Researcher: This site on the antibiotic biosynthesis monooxygenase from Thermincola poses a mixed chemical problem: its largely helical surface sets acidic and basic side chains among nonpolar ones, and a binder has to suit them all.

The target sequence is MIISIGRLVFKPGMEAKGLETVFENSALGAEQKGCLEATVLQNLDNPAEVLLISKWQDQVSYSNAITNLKRDPKARRLFLKVLPQLEKQPTYASYKILPT

The starting antibody Fv is VH: DVQLQESGPSLVKPSQTLSLTCSVTGDFKHTWPWSWIRKFPGNRLEYMGYVGAVGLAEYNPSLKSRISITRDTSKNQYYLDLNSVTTEDTATYYCANSSLTYWGQGTLVTVSA VL: DIVLTQSPATLSVTPGNSVSLSCRASQSISNFLHWYQQKSHESPRLLIKYASTLESGIPSRFSGSGSGTDFTLSINSVETEDFGMYFCQQGLDDIHTFGGGTKLEIK

Structure prediction before any mutation:
């Protein structure tokens, strides 16, 4: 299983508009084959900071989803829409779940 | 899979407010922005507007300030209010997801004295 | 506002023949053009997204082409189940618009 985490920090006053864009982007990710979960988290101490978390069945489904979304016109438009709402460039990382 | 179902009155008098509910069930994508669309008797489709996950809405300018689209996330319900209706608002009303891939079955609303 | 003009308004065809439906936008919408089918007493069904991408579960006899302002929906070897209304829809603006529709009917 793969966990993807995007971190976004909105400009002051842009939080509501930014969240609307982020929720729409999360829905596109959730439509991808192999997406098990898509969640938006807001930092309790800093409401301008949100995390885009998605859970994927395996590496193949995750890689396919990334390729599809990079080519998806709606996903590209949403990314361009969110950029002016951000205080700084977003960061993304992917994680493998380690067995315990 | 997501299922959408419209509910509300089938007959509304002129000058009243048309109020409809969209209930969303099935596979948990409850954070998707939700849209209202209507089809007039002449087969013309009109996109009315949408409401997002945090409650911000955008409306078709043709509906001016007559329209309100709201959300109750605890019930997975989305609402359409159209004020000051006339016979020209007679249409089949649909709710749909933001990509317009899932549609309700539609509900015919007739505006008649 | 982006106006979509569909032609012809009605298209009569014998099953087994192929047809093309036109949608023209009043300004460039790139590939943000989608095609829907609506049969009597049914909700609209998405056929083609982003001008040319076939929606999952739609028969391969449907195809879409075009970009900018001129778009075409093609149906190769029309089947009796294909008769009904066809709409184009622009998704460039957050407030979408629809074409006036083309009625596909049996000749």
């Amino acid at each position: 299983m793969i966990i993807s985490i995007g971190r976004l920090v909105f400009k002051p006053g842009m939080e509501a508009k930014g969240l609307e864009t982020v929720f729409e982007n999360s829905a596109l990710g959730a439509e991808q084959k192999g997406c098990l979960e898509a969640t938006v988290l807001q930092n309790l101490d800093n409401p301008a900071e949100v995390l885009l978390i998605s859970k994927w069945q395996d590496q193949v489904s995750y890689s396919n989803a990334i390729t599809n979304l990079k080519r998806d016109p709606k996903a590209r438009r949403l990314f361009l829409k969110v950029l002016p709402q951000l205080e700084k460039q977003p960061t993304y990382a992917s994680y493998k779940i380690l067995p315990t | 899979d997501v299922q959408l179902q419209e509910s509300g009155p089938s007959l509304v008098k002129p000058s009243q407010t048309l109020s409809l509910t969209c209930s969303v069930t099935g596979d948990f994508k409850h954070t998707w922005p939700w849209s209202w669309i209507r089809k007039f008797p002449g087969n013309r489709l009109e996109y009315m507007g949408y409401v997002g996950a945090v409650g911000l809405a955008e409306y078709n300018p043709s509906l001016k300030s007559r329209i309100s689209i709201t959300r109750d996330t605890s019930k997975n319900q989305y609402y359409l209010d159209l004020n000051s209706v006339t016979t020209e608002d007679t249409a089949t009303y649909y709710c749909a997801n933001s990509s317009l891939t899932y549609w309700g079955q539609g509900t015919l609303v007739t505006v008649s004295a | 506002d982006i106006v979509l003009t569909q032609s012809p308004a009605t298209l009569s065809v014998t099953p087994g023949n192929s047809v093309s439906l036109s949608c023209r936008a009043s300004q460039s919408i790139s590939n943000f053009l989608h095609w829907y089918q609506q049969k009597s007493h049914e909700s609209p069904r998405l056929l083609i997204k982003y001008a040319s991408t076939l929606e999952s579960g739609i028969p391969s006899r449907f195809s879409g082409s075009g970009s900018g302002t001129d778009f075409t929906l093609s149906i190769n070897s029309v089947e009796t189940e294909d008769f009904g209304m066809y709409f184009c829809q622009q998704g460039l603006d957050d407030i979408h618009t629809f074409g006036g529709g083309t009625k596909l009917e049996i000749k």

Modeller: All structures and binding changes here come from computation, not experiment. Numbering runs sequentially along each chain. Antibody residues carry VH or VL, and unlabelled residues belong to the target. At the start, CDR-H2 gathers around E20 and F23, while the VL loops meet P73, R77 and K81.

Researcher: Take G to Y at VH position 55, N to Y at VL position 31 and L to Q at VL position 92. What happens?

Modeller: The candidate scores below the starting design, which remains the baseline. The backbones of VH G55 and VL L92 originally hydrogen-bond to E20 and R77, and VL N31 grazes P73. The candidate has no reliable pose, so I cannot single out a cause.

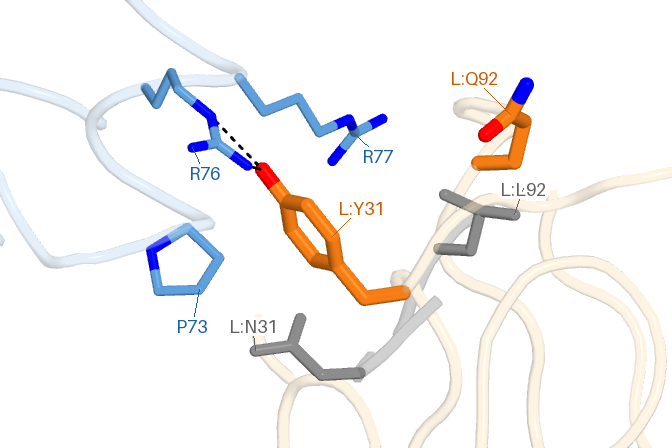
N to Y at VL position 31 and L to Q at VL position 92 near P73, R76 and R77, with old side chains gray, new ones orange and target residues blue. Dashes in these pictures mark polar contacts in a single prediction; the discussion ignores those that don't recur across predictions.

Researcher: What about T to V at VH position 31 with V to K at VH position 54?

Modeller: Predicted binding is weaker, and the baseline stays. VH T31 has no lasting contact, but VH V54 rests against L19, E20 and F23, its backbone bonding to E20. Lysine may suit that partly greasy patch poorly, though the pair leaves the pose uncertain.

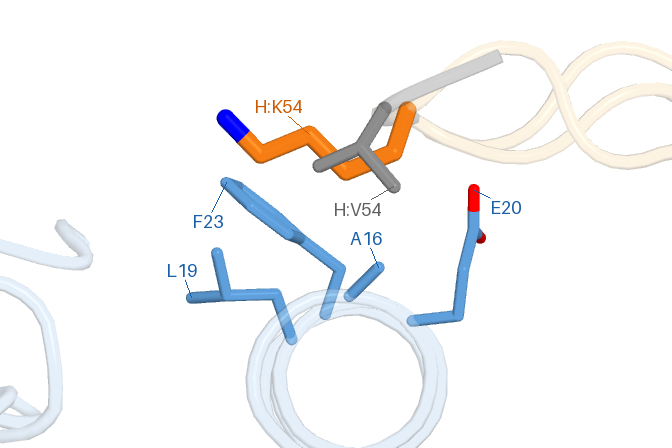
V to K at VH position 54, near A16, L19, E20 and F23.

Researcher: And S to D at VH position 99 with G to S at VL position 91?

Modeller: The modelled interaction gets stronger, making this the baseline. In CDR-H3, serine only brushes K74, whereas aspartate lies against it and forms a salt bridge. VL position 91 skims R77 either way. Charge pairing is the likely explanation, but the mutations arrive together.

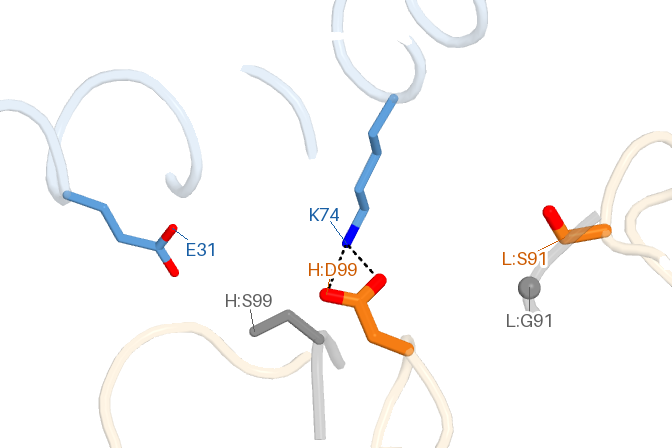
S to D at VH position 99 and G to S at VL position 91, with E31 and K74.

Researcher: How does F to Y at VL position 32 fare?

Modeller: It scores above the baseline and replaces it. This CDR-L1 ring still lies on P73 and R77, and tyrosine adds a hydrogen bond to the P73 backbone. VL Y50 also gains contact with K74. The hydroxyl apparently supplies a polar anchor without sacrificing packing.

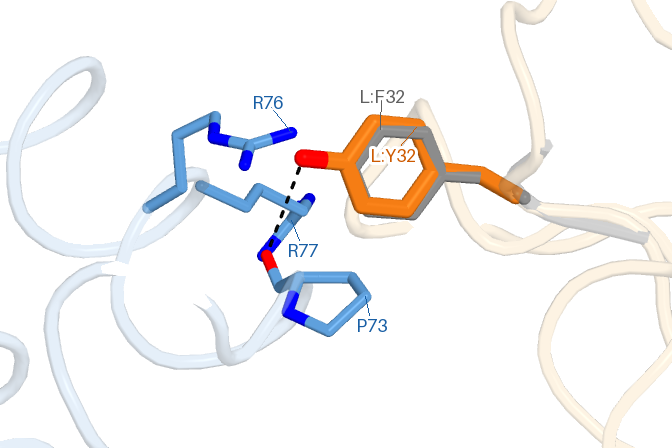
F to Y at VL position 32, beside P73, R76 and R77.

Researcher: Suppose we combine G to S at VH position 52, G to T at VH position 55 and D to S at VL position 94.

Modeller: Predicted binding is much weaker, so none is kept. Both glycines sit by E20, and VL D94 makes salt bridges to R77 and K81. Crowding the loop and removing that charge could each hurt, but no dependable pose emerges.

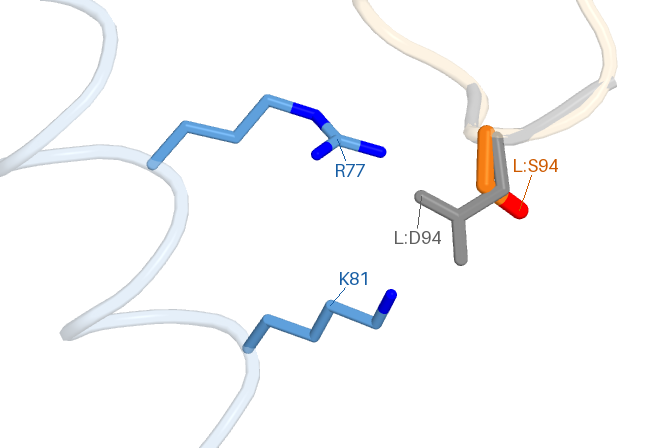
D to S at VL position 94, laid onto the earlier pose beside R77 and K81.

Researcher: What does L to A at VH position 56 do?

Modeller: It scores about level, and we retain leucine. Alanine gives up A16 and K17 but keeps the packing and backbone hydrogen bond at E20; VL Y50 also leaves K74. The backbone seems to matter more here than the side chain's reach.

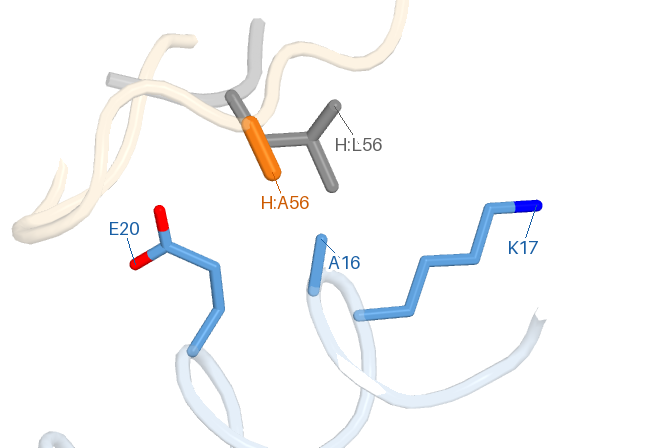
L to A at VH position 56, near A16, K17 and E20.

Researcher: And G to T at VH position 55 alone?

Modeller: That scores far below the baseline and is dropped. VH G55 bonds to E20 through its backbone, and with threonine the antibody cannot be placed reliably. Glycine probably permits a tight turn or close approach that a branched residue resists. This mutation could by itself explain the earlier triple containing it.

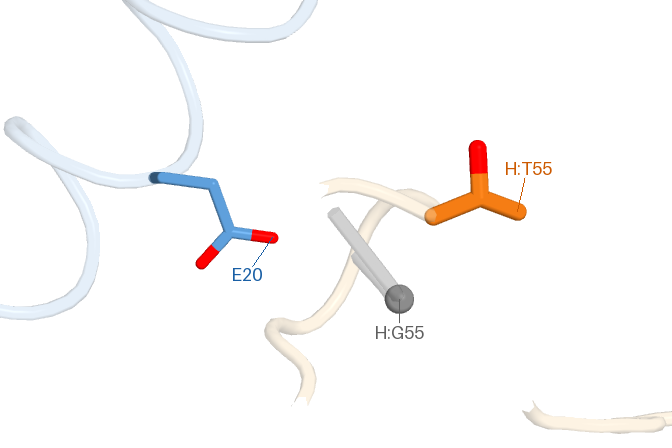
G to T at VH position 55, next to E20.

Researcher: What if we change D to N at VH position 99?

Modeller: Predicted binding is essentially unchanged, so aspartate stays. Asparagine loses the K74 salt bridge, and the antibody shifts. VH P33 leaves E24 and VL Y32 leaves P73, but VH Y50 bonds to E24, VL Y32 bonds to D72 and VL S30 meets P73. These contacts may compensate.

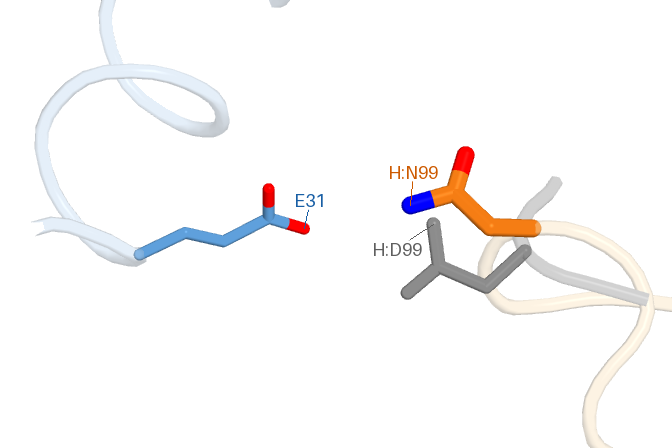
D to N at VH position 99 near E31, with the old binder laid onto the new pose.

Researcher: How about A to V at VH position 53 with Y to H at VL position 32?

Modeller: The modelled interaction gets much weaker, and the baseline holds. Valine preserves alanine's backbone bond to E20 and contact with F23. Histidine still touches P73 and R77 but lacks the bond to the P73 backbone, perhaps because it is shorter. That is the visible loss, although valine may contribute too.

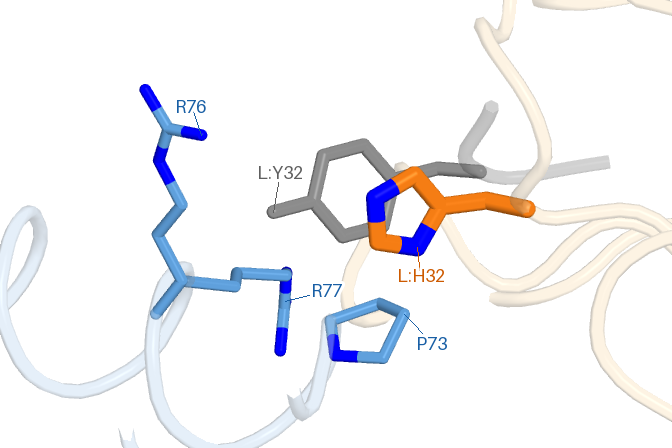
Y to H at VL position 32, beside P73, R76 and R77.

Researcher: Consider three VL mutations: Y to W at position 32, Y to I at position 50 and D to E at position 93.

Modeller: Together they score below the baseline and are discarded. Tryptophan covers P73 and R77 without tyrosine's hydrogen bond. Isoleucine loses the hold of VL Y50 on P73 and K74. VL position 93 still only grazes R77, while VL D94 loses its bridge to that arginine. Any of these losses could matter.

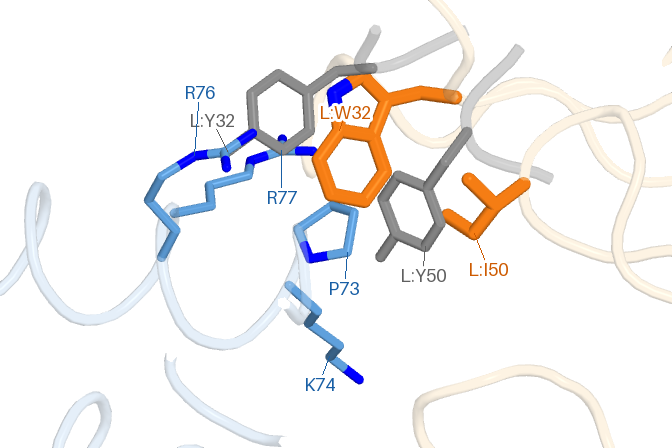
Y to W at VL position 32 and Y to I at VL position 50, with P73, K74, R76 and R77.

Researcher: What comes of N to L at VL position 31?

Modeller: Predicted binding is stronger, and leucine joins the baseline. Asparagine hardly reaches P73, whereas leucine settles against it. Proline's nonpolar ring plausibly prefers a hydrocarbon neighbour to an amide.

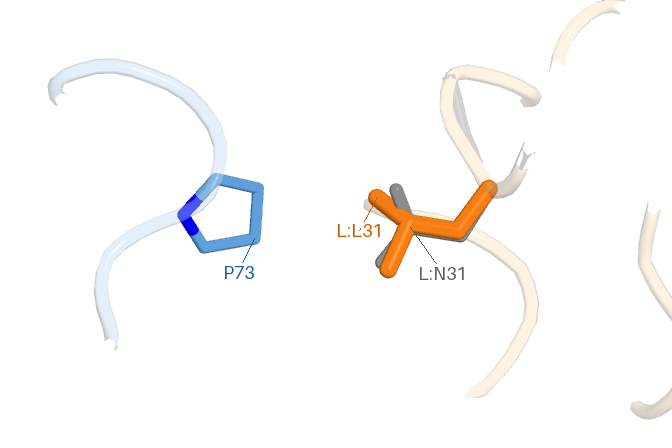
N to L at VL position 31, beside P73.

Researcher: And A to W at VH position 53?

Modeller: This candidate scores below the baseline, so alanine remains. Tryptophan keeps the same E20 backbone bond and F23 contact, and VH V54 picks up contact with L19. The contacts do not explain the decline.

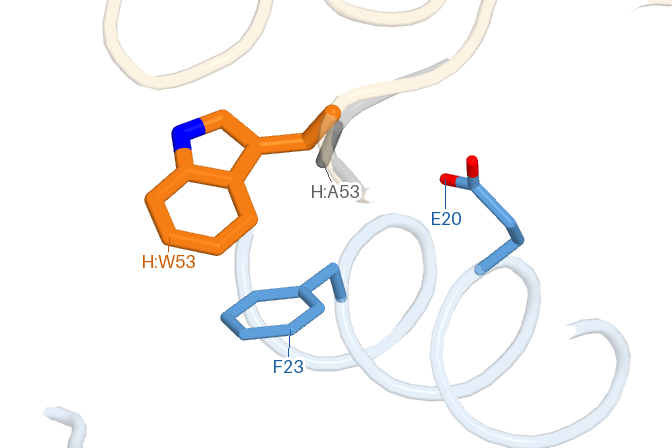
A to W at VH position 53, near E20 and F23.

Researcher: Take P to Y at VH position 33, L to W at VL position 31 and Y to W at VL position 32.

Modeller: Predicted binding becomes far weaker, and we keep none. In the baseline, VH P33 touches E24, and both VL residues lie on P73. Three larger side chains may overcrowd the interface, but without a trustworthy pose that is conjecture.

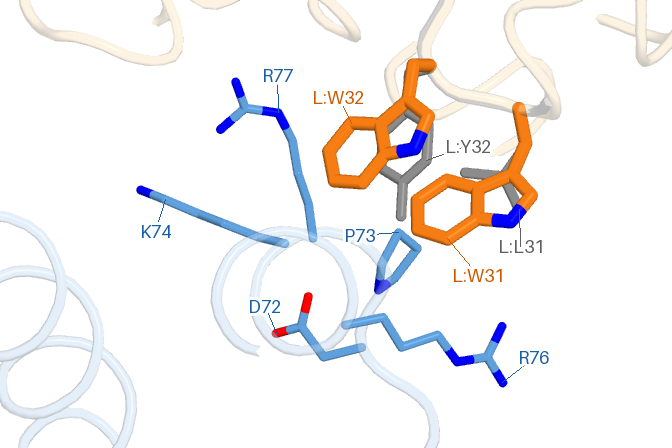
L to W at VL position 31 and Y to W at VL position 32, laid onto the earlier pose near P73, K74 and R77.

Researcher: What about G to I at position 52, G to A at position 55 and S to T at position 98, all in VH?

Modeller: The candidate scores far below the baseline, which stands. VH S98 only brushes K74, while the glycines border E20. Again no convincing pose appears, consistent with a CDR-H2 that needs its glycines, though no mutation is isolated.

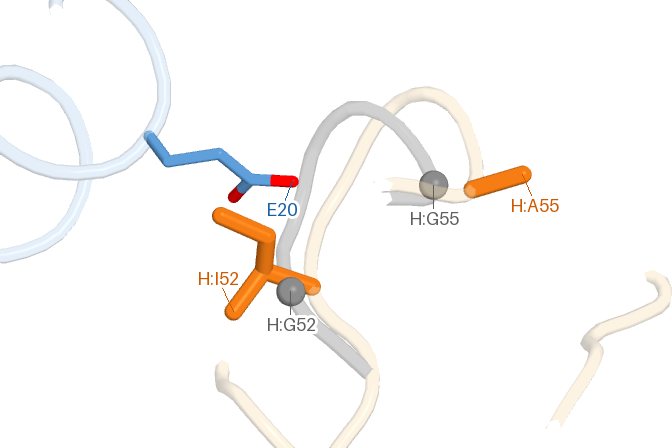
G to I at VH position 52 and G to A at VH position 55, laid onto the earlier pose by E20.

Researcher: How does A to N at VH position 53 compare?

Modeller: The modelled interaction is about the same, and the baseline is unchanged. Asparagine keeps the E20 backbone bond and F23 contact, so a modest polar side chain seems tolerated here.

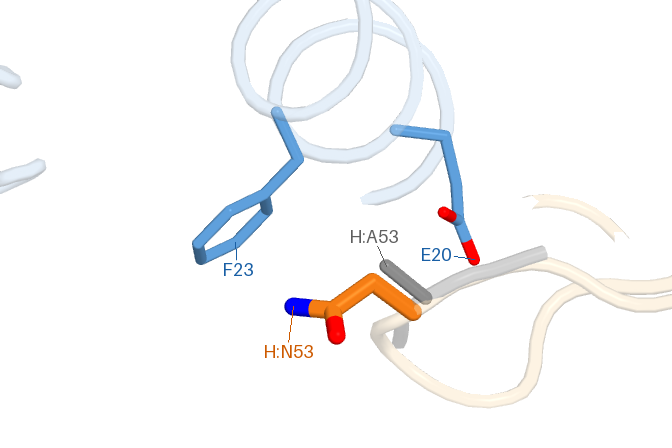
A to N at VH position 53, near E20 and F23.

Researcher: Now combine D to N at VH position 99, Y to H at VL position 32 and S to N at VL position 91.

Modeller: Predicted binding is much weaker, so these are set aside. As the pose moves, VH N99 trades the K74 bridge for a hydrogen bond to E31, VL H32 swaps P73 and R77 for D72 and K74, and the backbone bond at VL position 91 moves from R77 to K74. VL L31 leaves P73, and VH E58 loses its bridge to K17. The VH mutation was neutral in an earlier baseline, which casts suspicion on the VL pair.

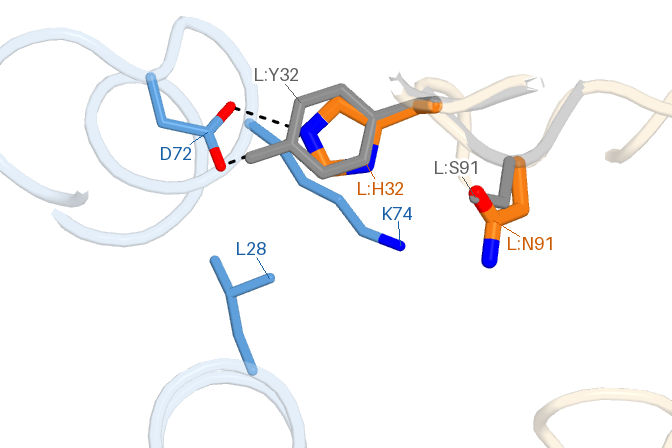
Y to H at VL position 32 and S to N at VL position 91 near L28, D72 and K74, with the old binder laid onto the new pose.

Researcher: And T to N at position 31, W to K at position 32 and A to W at position 53, all in VH?

Modeller: The modelled interaction gets stronger, and all three enter the baseline. VH T31 had touched F23, and VH W32 had skimmed A27 and E31; neither replacement holds a contact. In a shifted pose, VH W53 spans F23 and E24 while keeping its E20 bond. VH V54 gains A16 and L19, and VL S30 gains P73, although the K17 and K74 salt bridges go. Since this tryptophan scores below alanine on its own, the CDR-H1 mutations may be making room for it.

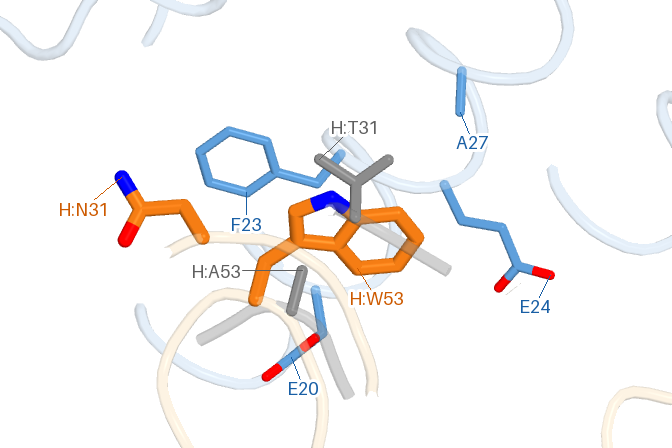
A to W at VH position 53 and T to N at VH position 31, with E20, F23, E24 and A27.

Researcher: What about G to H at VH position 55, S to G at VL position 91 and L to N at VL position 92?

Modeller: It scores below the baseline and is not adopted. Histidine loses the backbone bond to E20. VL S91 had bonded to K74, and VL L92 had covered P73, K74 and R77; both replacements instead bond to R77 through their backbones. The pose shifts, VL Y32 leaves D72, and VH D99 approaches the like-charged E24. These costs seem to outweigh new VH W53 contacts with E24 and A27.

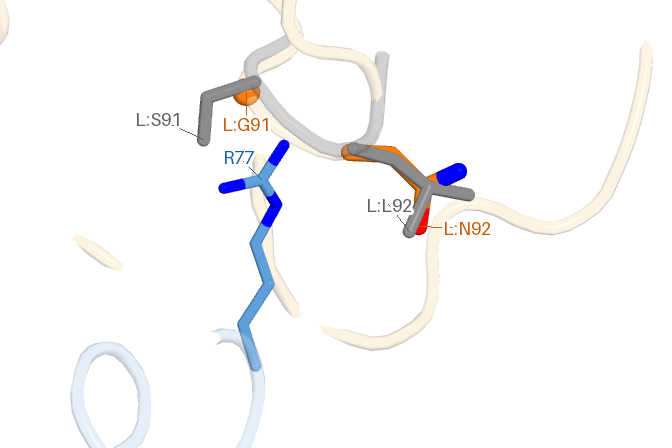
S to G at VL position 91 and L to N at VL position 92 near R77, with the old binder laid onto the new pose.

Researcher: Which design is best overall?

Modeller: The one carrying VH N31, K32, W53 and D99, with VL L31, Y32 and S91. It scores far above the start, and its predicted interface is confident.

Its sequence is VH: DVQLQESGPSLVKPSQTLSLTCSVTGDFKHNKPWSWIRKFPGNRLEYMGYVGWVGLAEYNPSLKSRISITRDTSKNQYYLDLNSVTTEDTATYYCANSDLTYWGQGTLVTVSA VL: DIVLTQSPATLSVTPGNSVSLSCRASQSISLYLHWYQQKSHESPRLLIKYASTLESGIPSRFSGSGSGTDFTLSINSVETEDFGMYFCQQSLDDIHTFGGGTKLEIK

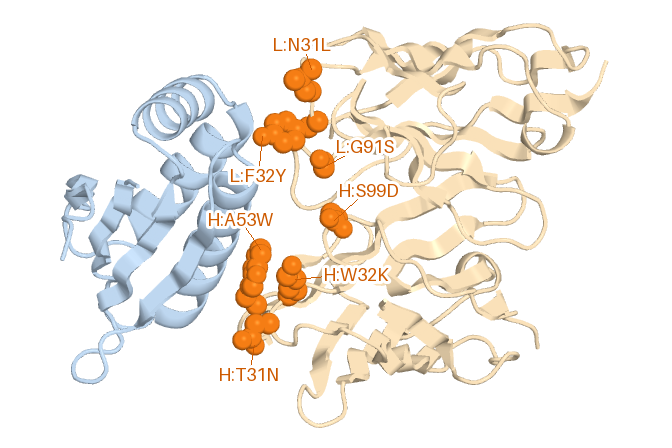
The whole final complex, with the target pale blue, the binder pale orange and side chains that differ from the start as orange spheres.

Researcher: So what does this target want from a binder?

Modeller: The predictions favor a CDR-H2 whose backbone, at VH positions 53 to 56, hydrogen-bonds to E20. They favor glycine at VH position 55 and a nonpolar VH V54 against L19 and F23. VH position 56 can be small, while tryptophan at VH position 53 helps only alongside the CDR-H1 mutations.

Around P73, they favor leucine at VL position 31 and tyrosine at VL position 32, which can both pack and hydrogen-bond, ultimately to D72. VL L92 provides nonpolar packing, and the acidic VL D93 and D94 pair with R77 and K81, though VL D94 also sits near E24. The K74 salt bridge appears dispensable.

The predictions argue against threonine at VH position 55. Less firmly, because those mutations come in groups, they argue against any other replacement of the CDR-H2 glycines, lysine at VH position 54, and histidine or tryptophan at VL position 32.